Our target is a lipoyl-binding domain-containing protein from Actinomycetota: MAREVPRFVEPGASVAAGSLIAPMPGTVVRVAVEEGEAVTAGDVVLVLEAMKMEHTVTAPQDGVVVEINARQGQTVDGGYVLAVLAAGEQS

Our starting binder is a nanobody: QVQLVESGGGLVQAGGSLRLSCAASGFTSPRIMEAWYRQAPGKEREWVAAIVLILDTIKYADSVKGRFTISRDNAKNTVYLQMNSLKPEDTAVYYCYVQDYNNYWGQGTQVTVSA

The two are predicted to dock like this:
């Protein structure tokens, strides 16, 4: 059973409500949002290339982009914090 | 049990200042972010400022940059929002928000800025 994000030690098991982490090692191809932007669940936040395929990293719920911690061309390991979102109780 | 206790709201004239406080207790998991939101009458609740603990950074909404300052006192486990140069448009209920695995909200404190 996957454990929660507070430890940042288990990719895929560590997603908090507002943290987007790299599920595997890869390279950031594109950042699709800006800090301060409102997002809806499913919106693309950024795109990673891993295993010669592009993987979209999407917002898990409605929210606002508080910080983007990745840039185009950056290589990241699994578990790297890519972005931090705040809860989407704006409606 | 997690508790967020807000204080510092009130009535102030335009151009004035207030400092909001949020005392946090009962957290057993590392926190991701501490933030303030606000909700003006007839409007959606909006994010105002955050301390992004996981990345050790501070972020502000454009509407408050240069006027508001978020800070924390680790010893007191308390987050502050210093609000300067207040405008009538800043009138809102201000909510403390803390994120770990879950999202936690305070009860809100009213800030009213008169012309």
């Amino acid at each position: 059973m996957a454990r929660e994000v507070p430890r940042f030690v288990e990719p895929g098991a560590s997603v908090a409500a507002g943290s987007l982490i790299a599920p595997m090692p890869g390279t950031v191809v594109r950042v699709a949002v800006e800090e301060g932007e409102a997002v809806t669940a499913g919106d693309v936040v950024l795109v990673l290339e891993a295993m010669k395929m592009e993987h979209t990293v999407t917002a898990p719920q409605d929210g606002v982009v508080v910080e983007i911690n990745a840039r185009q061309g950056q290589t990241v390991d699994g578990g790297y914090v890519l972005a931090v979102l705040a809860a989407g109780e704006q409606s | 049990q997690v508790q967020l206790v807000e204080s510092g709201g009130g009535l102030v004239q335009a151009g004035g200042s207030l400092r909001l406080s949020c005392a946090a207790s009962g957290f057993t998991s590392p926190r991701i972010m501490e933030a303030w939101y606000r909700q003006a009458p007839g409007k959606e609740r909006e994010w105002v400022a955050a301390i992004v603990l996981i990345l050790d950074t501070i972020k502000y909404a454009d509407s408050v940059k240069g006027r508001f300052t978020i800070s924390r006192d680790n010893a007191k486990n308390t987050v502050y929002l210093q609000m300067n140069s207040l405008k009538p448009e800043d009138t809102a209920v201000y909510y403390c928000y803390v994120q770990d695995y879950n999202n936690y909200w305070g009860q809100g404190t009213q800030v009213t800025v008169s012309a």

The site is a patch of target strands rich in small hydrophobic residues, including V64, V66, V84 and A86, with acidic E35, E67 and E89 and several loops around it. The nanobody meets it with all three CDRs and some framework residues. Numbering runs sequentially along each chain rather than by an antibody scheme. Every structure and outcome here is a model's prediction, plausible but never verified by measurement. Each trial modifies the best design so far, the incumbent, and is judged against it.

We begin with L55Y, and predicted affinity turns out far lower. The binder's L55, in CDR2, rests against the target's E67, N69, V81 and V84. With tyrosine there, the model cannot place the binder reliably. A long, rigid ring may be a poor match for a spot that accommodates a branched aliphatic side chain.

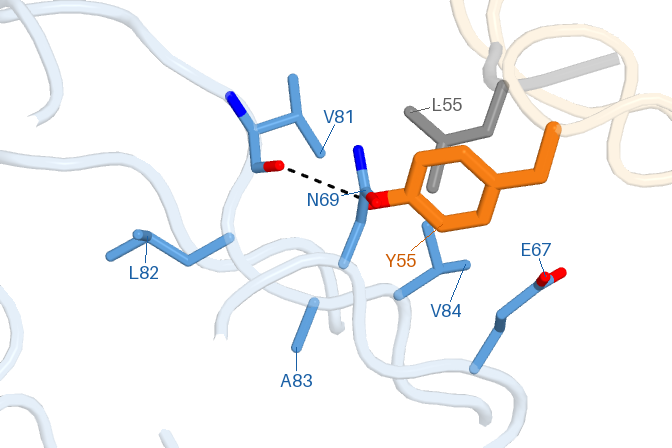
L55Y beside target E67, N69, V81 and V84, with the old side chain gray, the new one orange and target residues blue. Here and below, any dashes link polar atoms that lie close in one sampled model; the text follows the consensus of the predictions, so the two can differ.

With the incumbent as the baseline, I32F lowers computed affinity. In CDR1, I32 touches target A16, and phenylalanine keeps that contact while reaching S19. Elsewhere, binder M33 picks up V84, Q99 hydrogen-bonds to S19, and Y101 meets S14. These additions do not explain the loss, and they remind us that more contact need not mean a better fit.

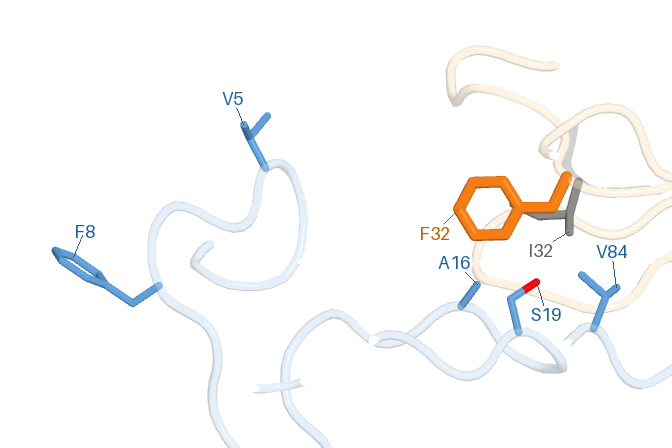
I32F with target F8, A16, S19 and V84.

Next is L55R, probably a much worse binder. Arginine could in principle pair with target E67, yet no dependable complex emerges. I infer that leucine's hydrophobic contact with V81 and V84 is worth more than a possible salt bridge.

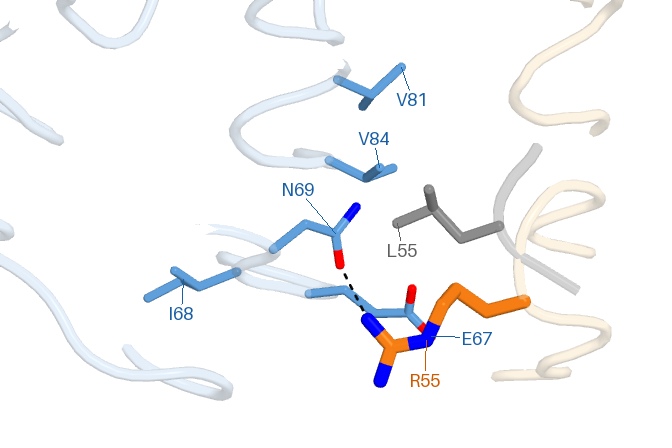
L55R with target E67, N69, V81 and V84.

The predicted outcome of L55F for engaging the target is a loss. The setback is milder than with tyrosine or arginine, though the binding geometry is again uncertain. Since phenylalanine is thoroughly hydrophobic, leucine's advantage against the target's valines probably involves shape as well.

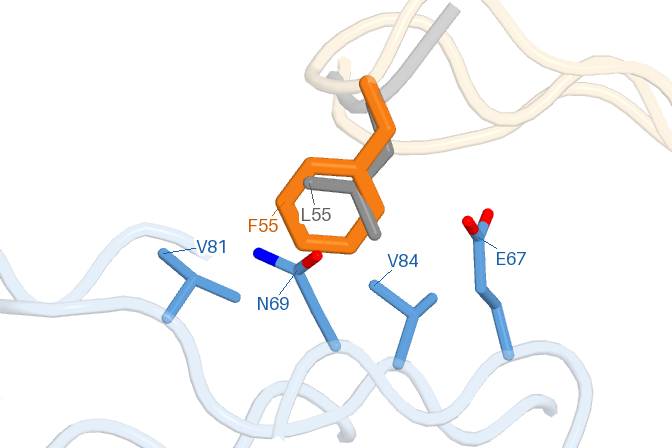
L55F among target E67, N69, V81 and V84.

Introduced into this binder, S29F+L55N+Y97M is a setback for modelled binding. S29 in CDR1 has no stable contact to give up, but L55 becomes polar, and CDR3 loses the Y97 hydroxyl that bonds to the backbone of target A87. There is no trustworthy pose to inspect, and we cannot divide the blame.

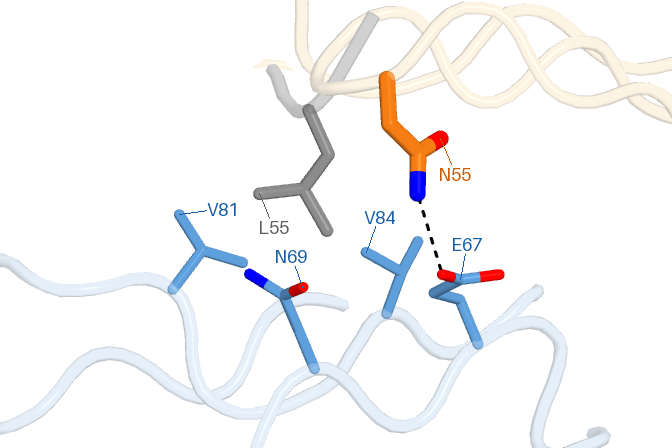
L55N with target E67, N69, V81 and V84.

Predicted affinity following T57S+D100A+Y101F is about unchanged. In CDR2, serine keeps threonine's hydrogen bond to target E67 but gives up its packing there. In CDR3, D100 only grazes A16 and A17, and Y101 lies against E4; neither replacement holds a steady contact. Framework E44 also comes near the like-charged target E89. The lost contacts seem dispensable, unless the effects cancel, and we keep the starting design.

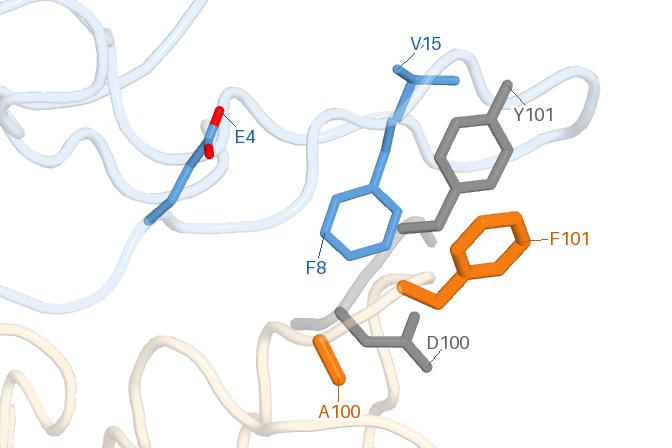
Y101F and D100A with target E4, F8 and V15.

Relative to that design, P30E+I32F+I54L sharply lowers computed affinity, and the model finds no convincing arrangement. Binder P30 has no lasting target contact, I32 touches A16, and I54 in CDR2 rests on V81. I32F was unfavorable alone. Removing a loop-stiffening proline or changing the branching at position 54 could add to the damage.

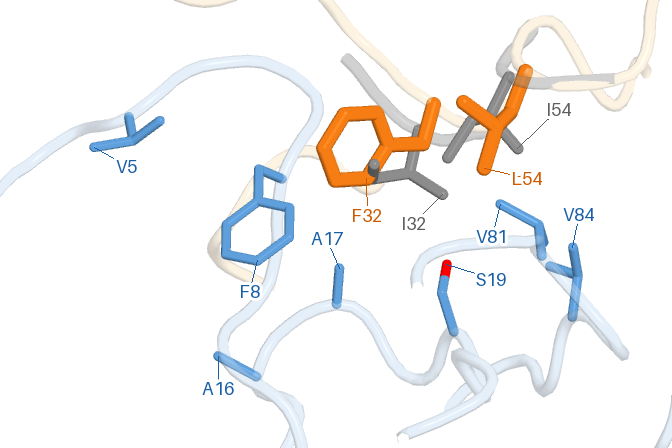
I32F and I54L with target A16, S19, V81 and V84.

Now I32D+M33L+Y101L, which probably makes a better binder. Aspartate at 32 retains the contact with target A16 and adds a hydrogen bond to S19. Leucine at 33 covers V66 and A86, as methionine did. L101 leaves E4 and brushes the target loop from S14 to A17, while binder N103 gains a hydrogen bond to Q61 and contact with A87.

A short polar side chain facing a serine is an attractive explanation, but no mutation here is tested alone. All three carry forward in the new incumbent.

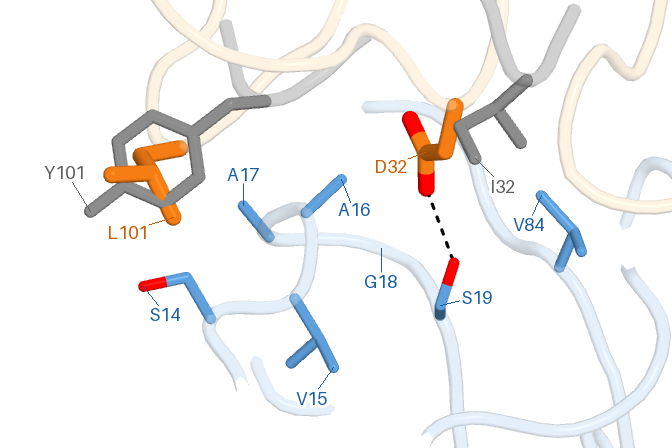
Y101L and I32D with target S14, V15, A16 and S19.

For engagement of the target, K59L brings a large predicted loss. This CDR2 lysine does two jobs: its amine forms a salt bridge with target E35, and its long chain lies along V66 and E67. Leucine is shorter and uncharged, and the variant has no reliable pose. A positive charge probably matters at this acidic edge.

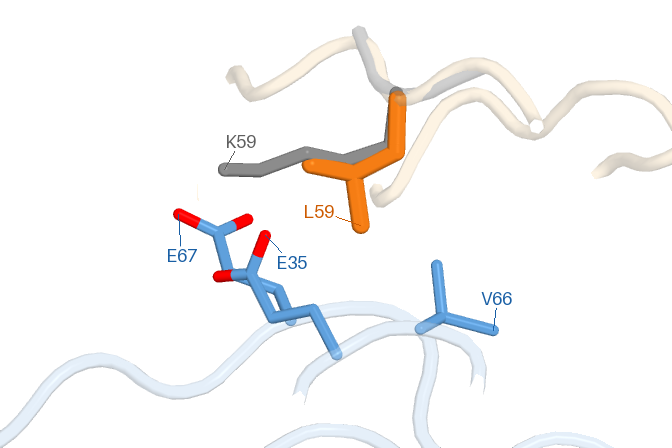
K59L, laid onto the earlier design's pose, with target E35, V66 and E67.

Introduced into the incumbent, Y97L is expected to be neutral for binding. Tyrosine contacts target A86 and A87 and bonds to the A87 backbone, whereas leucine keeps only A86. Meanwhile, binder Q99 gains a hydrogen bond to that backbone, Y37 meets A86, and D32 bonds to the backbone of S19. The other residues appear to compensate. With no clear gain, Y97 stays.

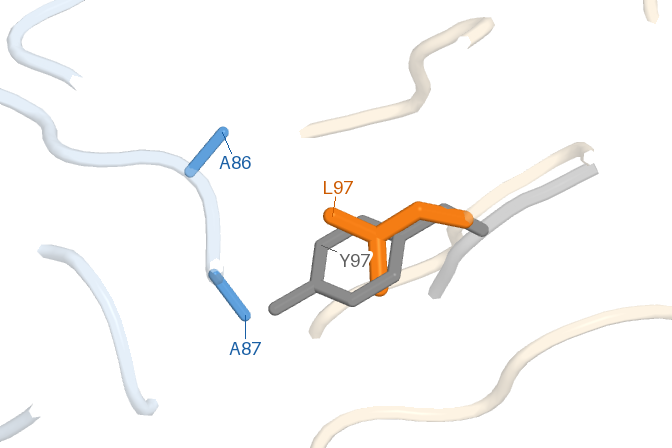
Y97L beside target A86 and A87.

Modelled affinity following L33F turns out much lower. Binder L33 sits on target V66 and A86, and with phenylalanine the model no longer settles on a complex. Methionine and leucine both fit here, which suggests room for a flexible aliphatic chain but too little for a broad ring.

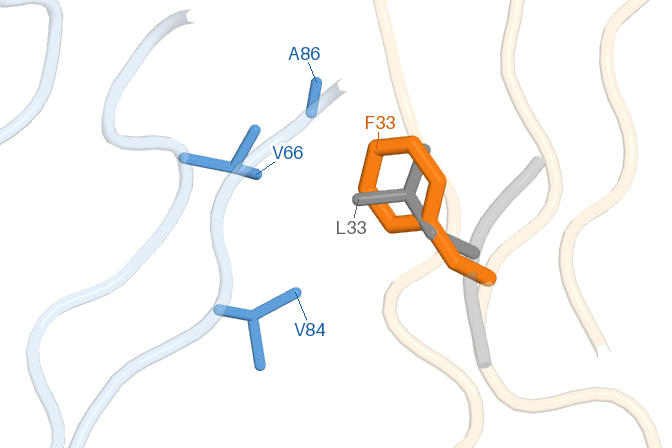
L33F with target V66, V84 and A86.

Against the same baseline, I54Y+T57D+Q99L greatly reduces predicted affinity. I54's contact with target V81 is handed to a bulky ring. T57, a hydrogen-bond partner of E67, becomes an acid that could repel it. Q99 loses the amide that bonds to the L85 backbone. Any of these could hurt, and without a credible pose or separate tests we cannot choose among them.

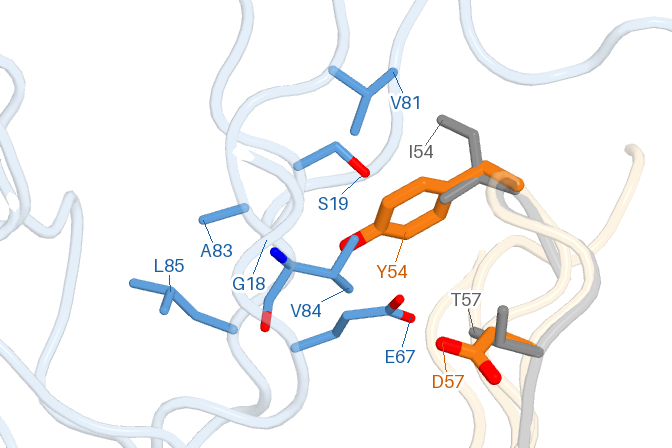
I54Y and T57D, laid onto the earlier design's pose, with target E67, V81, V84 and L85.

Then comes D100G, likely a better binder. In the incumbent, D100 makes a backbone-to-backbone hydrogen bond with target A17, which glycine only skims. Framework Y37 and W105 gain packing on A87, while Y97 loses its hydrogen bond there and N103 lets go of Q61 and A87.

That exchange does not obviously add up to a gain. Glycine may let CDR3 settle differently, and removing a negative charge may help near an acidic target. G100 joins the incumbent.

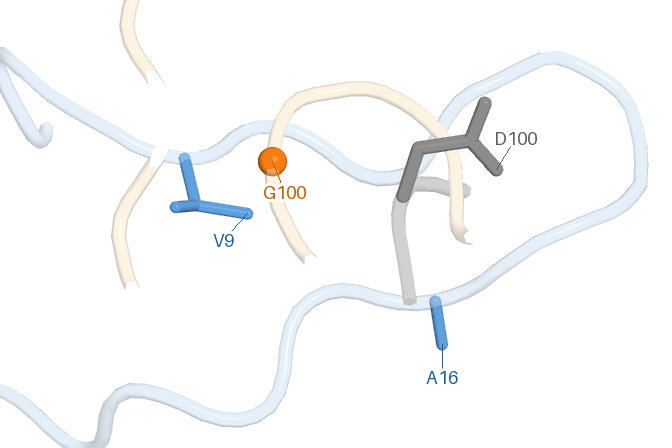
D100G with target V9 and A16.

The computed result of D32E+A50E+Y97L is a heavy loss of engagement, with no well-defined complex. The mutations lengthen the binder side chain that bonds to target S19, put a glutamate where CDR2's A50 just reaches V66, and remove tyrosine's contact with A87. Y97L was neutral in the previous incumbent, so I suspect the glutamates, especially a charge pushed toward hydrophobic V66, though neither is isolated.

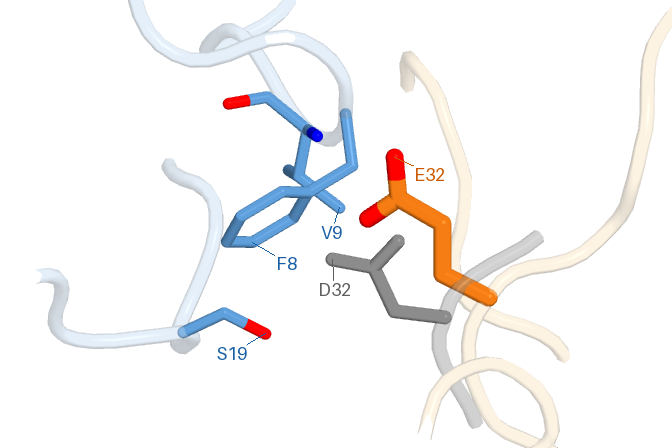
D32E, laid onto the earlier design's pose, with target F8, V9 and S19.

Placed in this binder, R31P is an improvement for predicted binding. Neither arginine nor proline at this CDR1 position holds a steady contact with the target. The gains appear elsewhere: binder I54 reaches V15, L55 reaches R7, and Q99 packs against A16. A second proline next to P30 may restrain the loop in a helpful shape, so the effect is presumably indirect. We carry P31 forward.

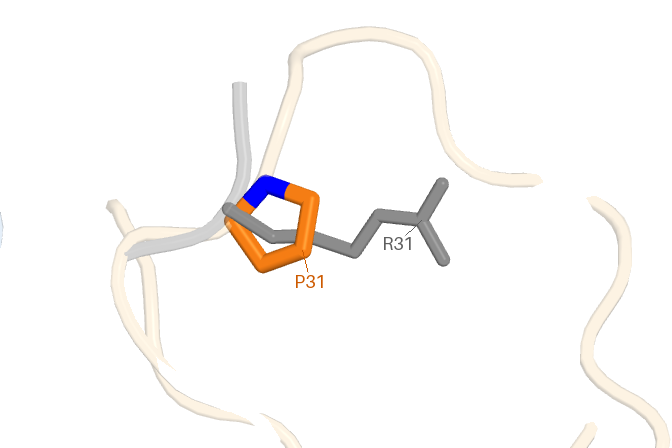
R31P, with the old binder laid onto the new pose and no target residue close enough to draw.

Predicted affinity following I54W is far lower. The binder's isoleucine now contacts both V15 and V81 of the target, and tryptophan leaves the model without a secure placement. The large indole probably cannot fit against those valines without displacing CDR2.

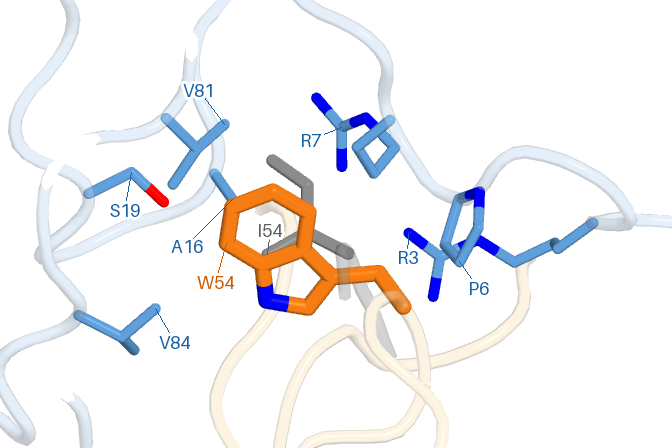
I54W with target R7, A16, V81 and V84.

The best design overall therefore carries R31P+I32D+M33L+D100G+Y101L. It is predicted to bind far better than the starting nanobody, and the model is confident about its interface.

Here is its sequence: QVQLVESGGGLVQAGGSLRLSCAASGFTSPPDLEAWYRQAPGKEREWVAAIVLILDTIKYADSVKGRFTISRDNAKNTVYLQMNSLKPEDTAVYYCYVQGLNNYWGQGTQVTVSA

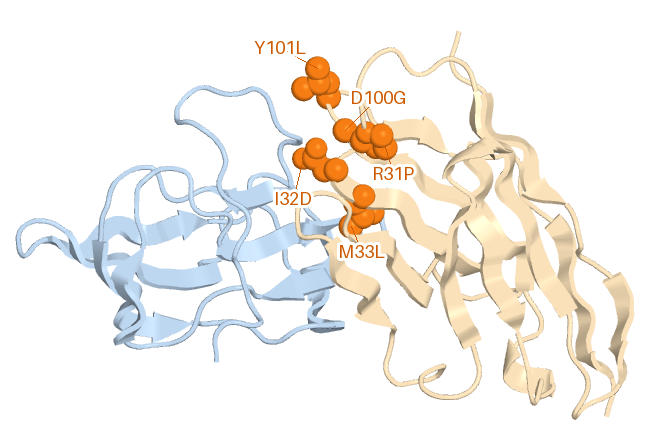
The whole final complex, with the target pale blue, the binder pale orange and side chains that differ from the start as orange spheres.

So what does this target want? The predictions favor moderately sized aliphatic side chains over its valine-rich surface: binder L33 on V66 and A86, I54 on V15 and V81, and L55 on V81 and V84. Binder W47 and V52, never varied, complete that hydrophobic center.

Around it, they favor matched polar partners: a positive K59 for target E35, a hydroxyl at binder position 57 for E67, and a short aspartate at 32 for S19, although the last two were not tested alone. Binder Y37 and Q99 hydrogen-bond to the target backbone at A87 and L85, while position 97 can tolerate leucine in place of tyrosine. Proline at 31 and glycine at 100 are favored too, probably for how they shape the loops.

They argue against aromatic rings at binder positions 32, 33, 54 and 55, against arginine at 55, and against giving up the lysine at 59. More tentatively, avoid new acids facing target V66 or E67. In the model, this site rewards a close fit over added bulk.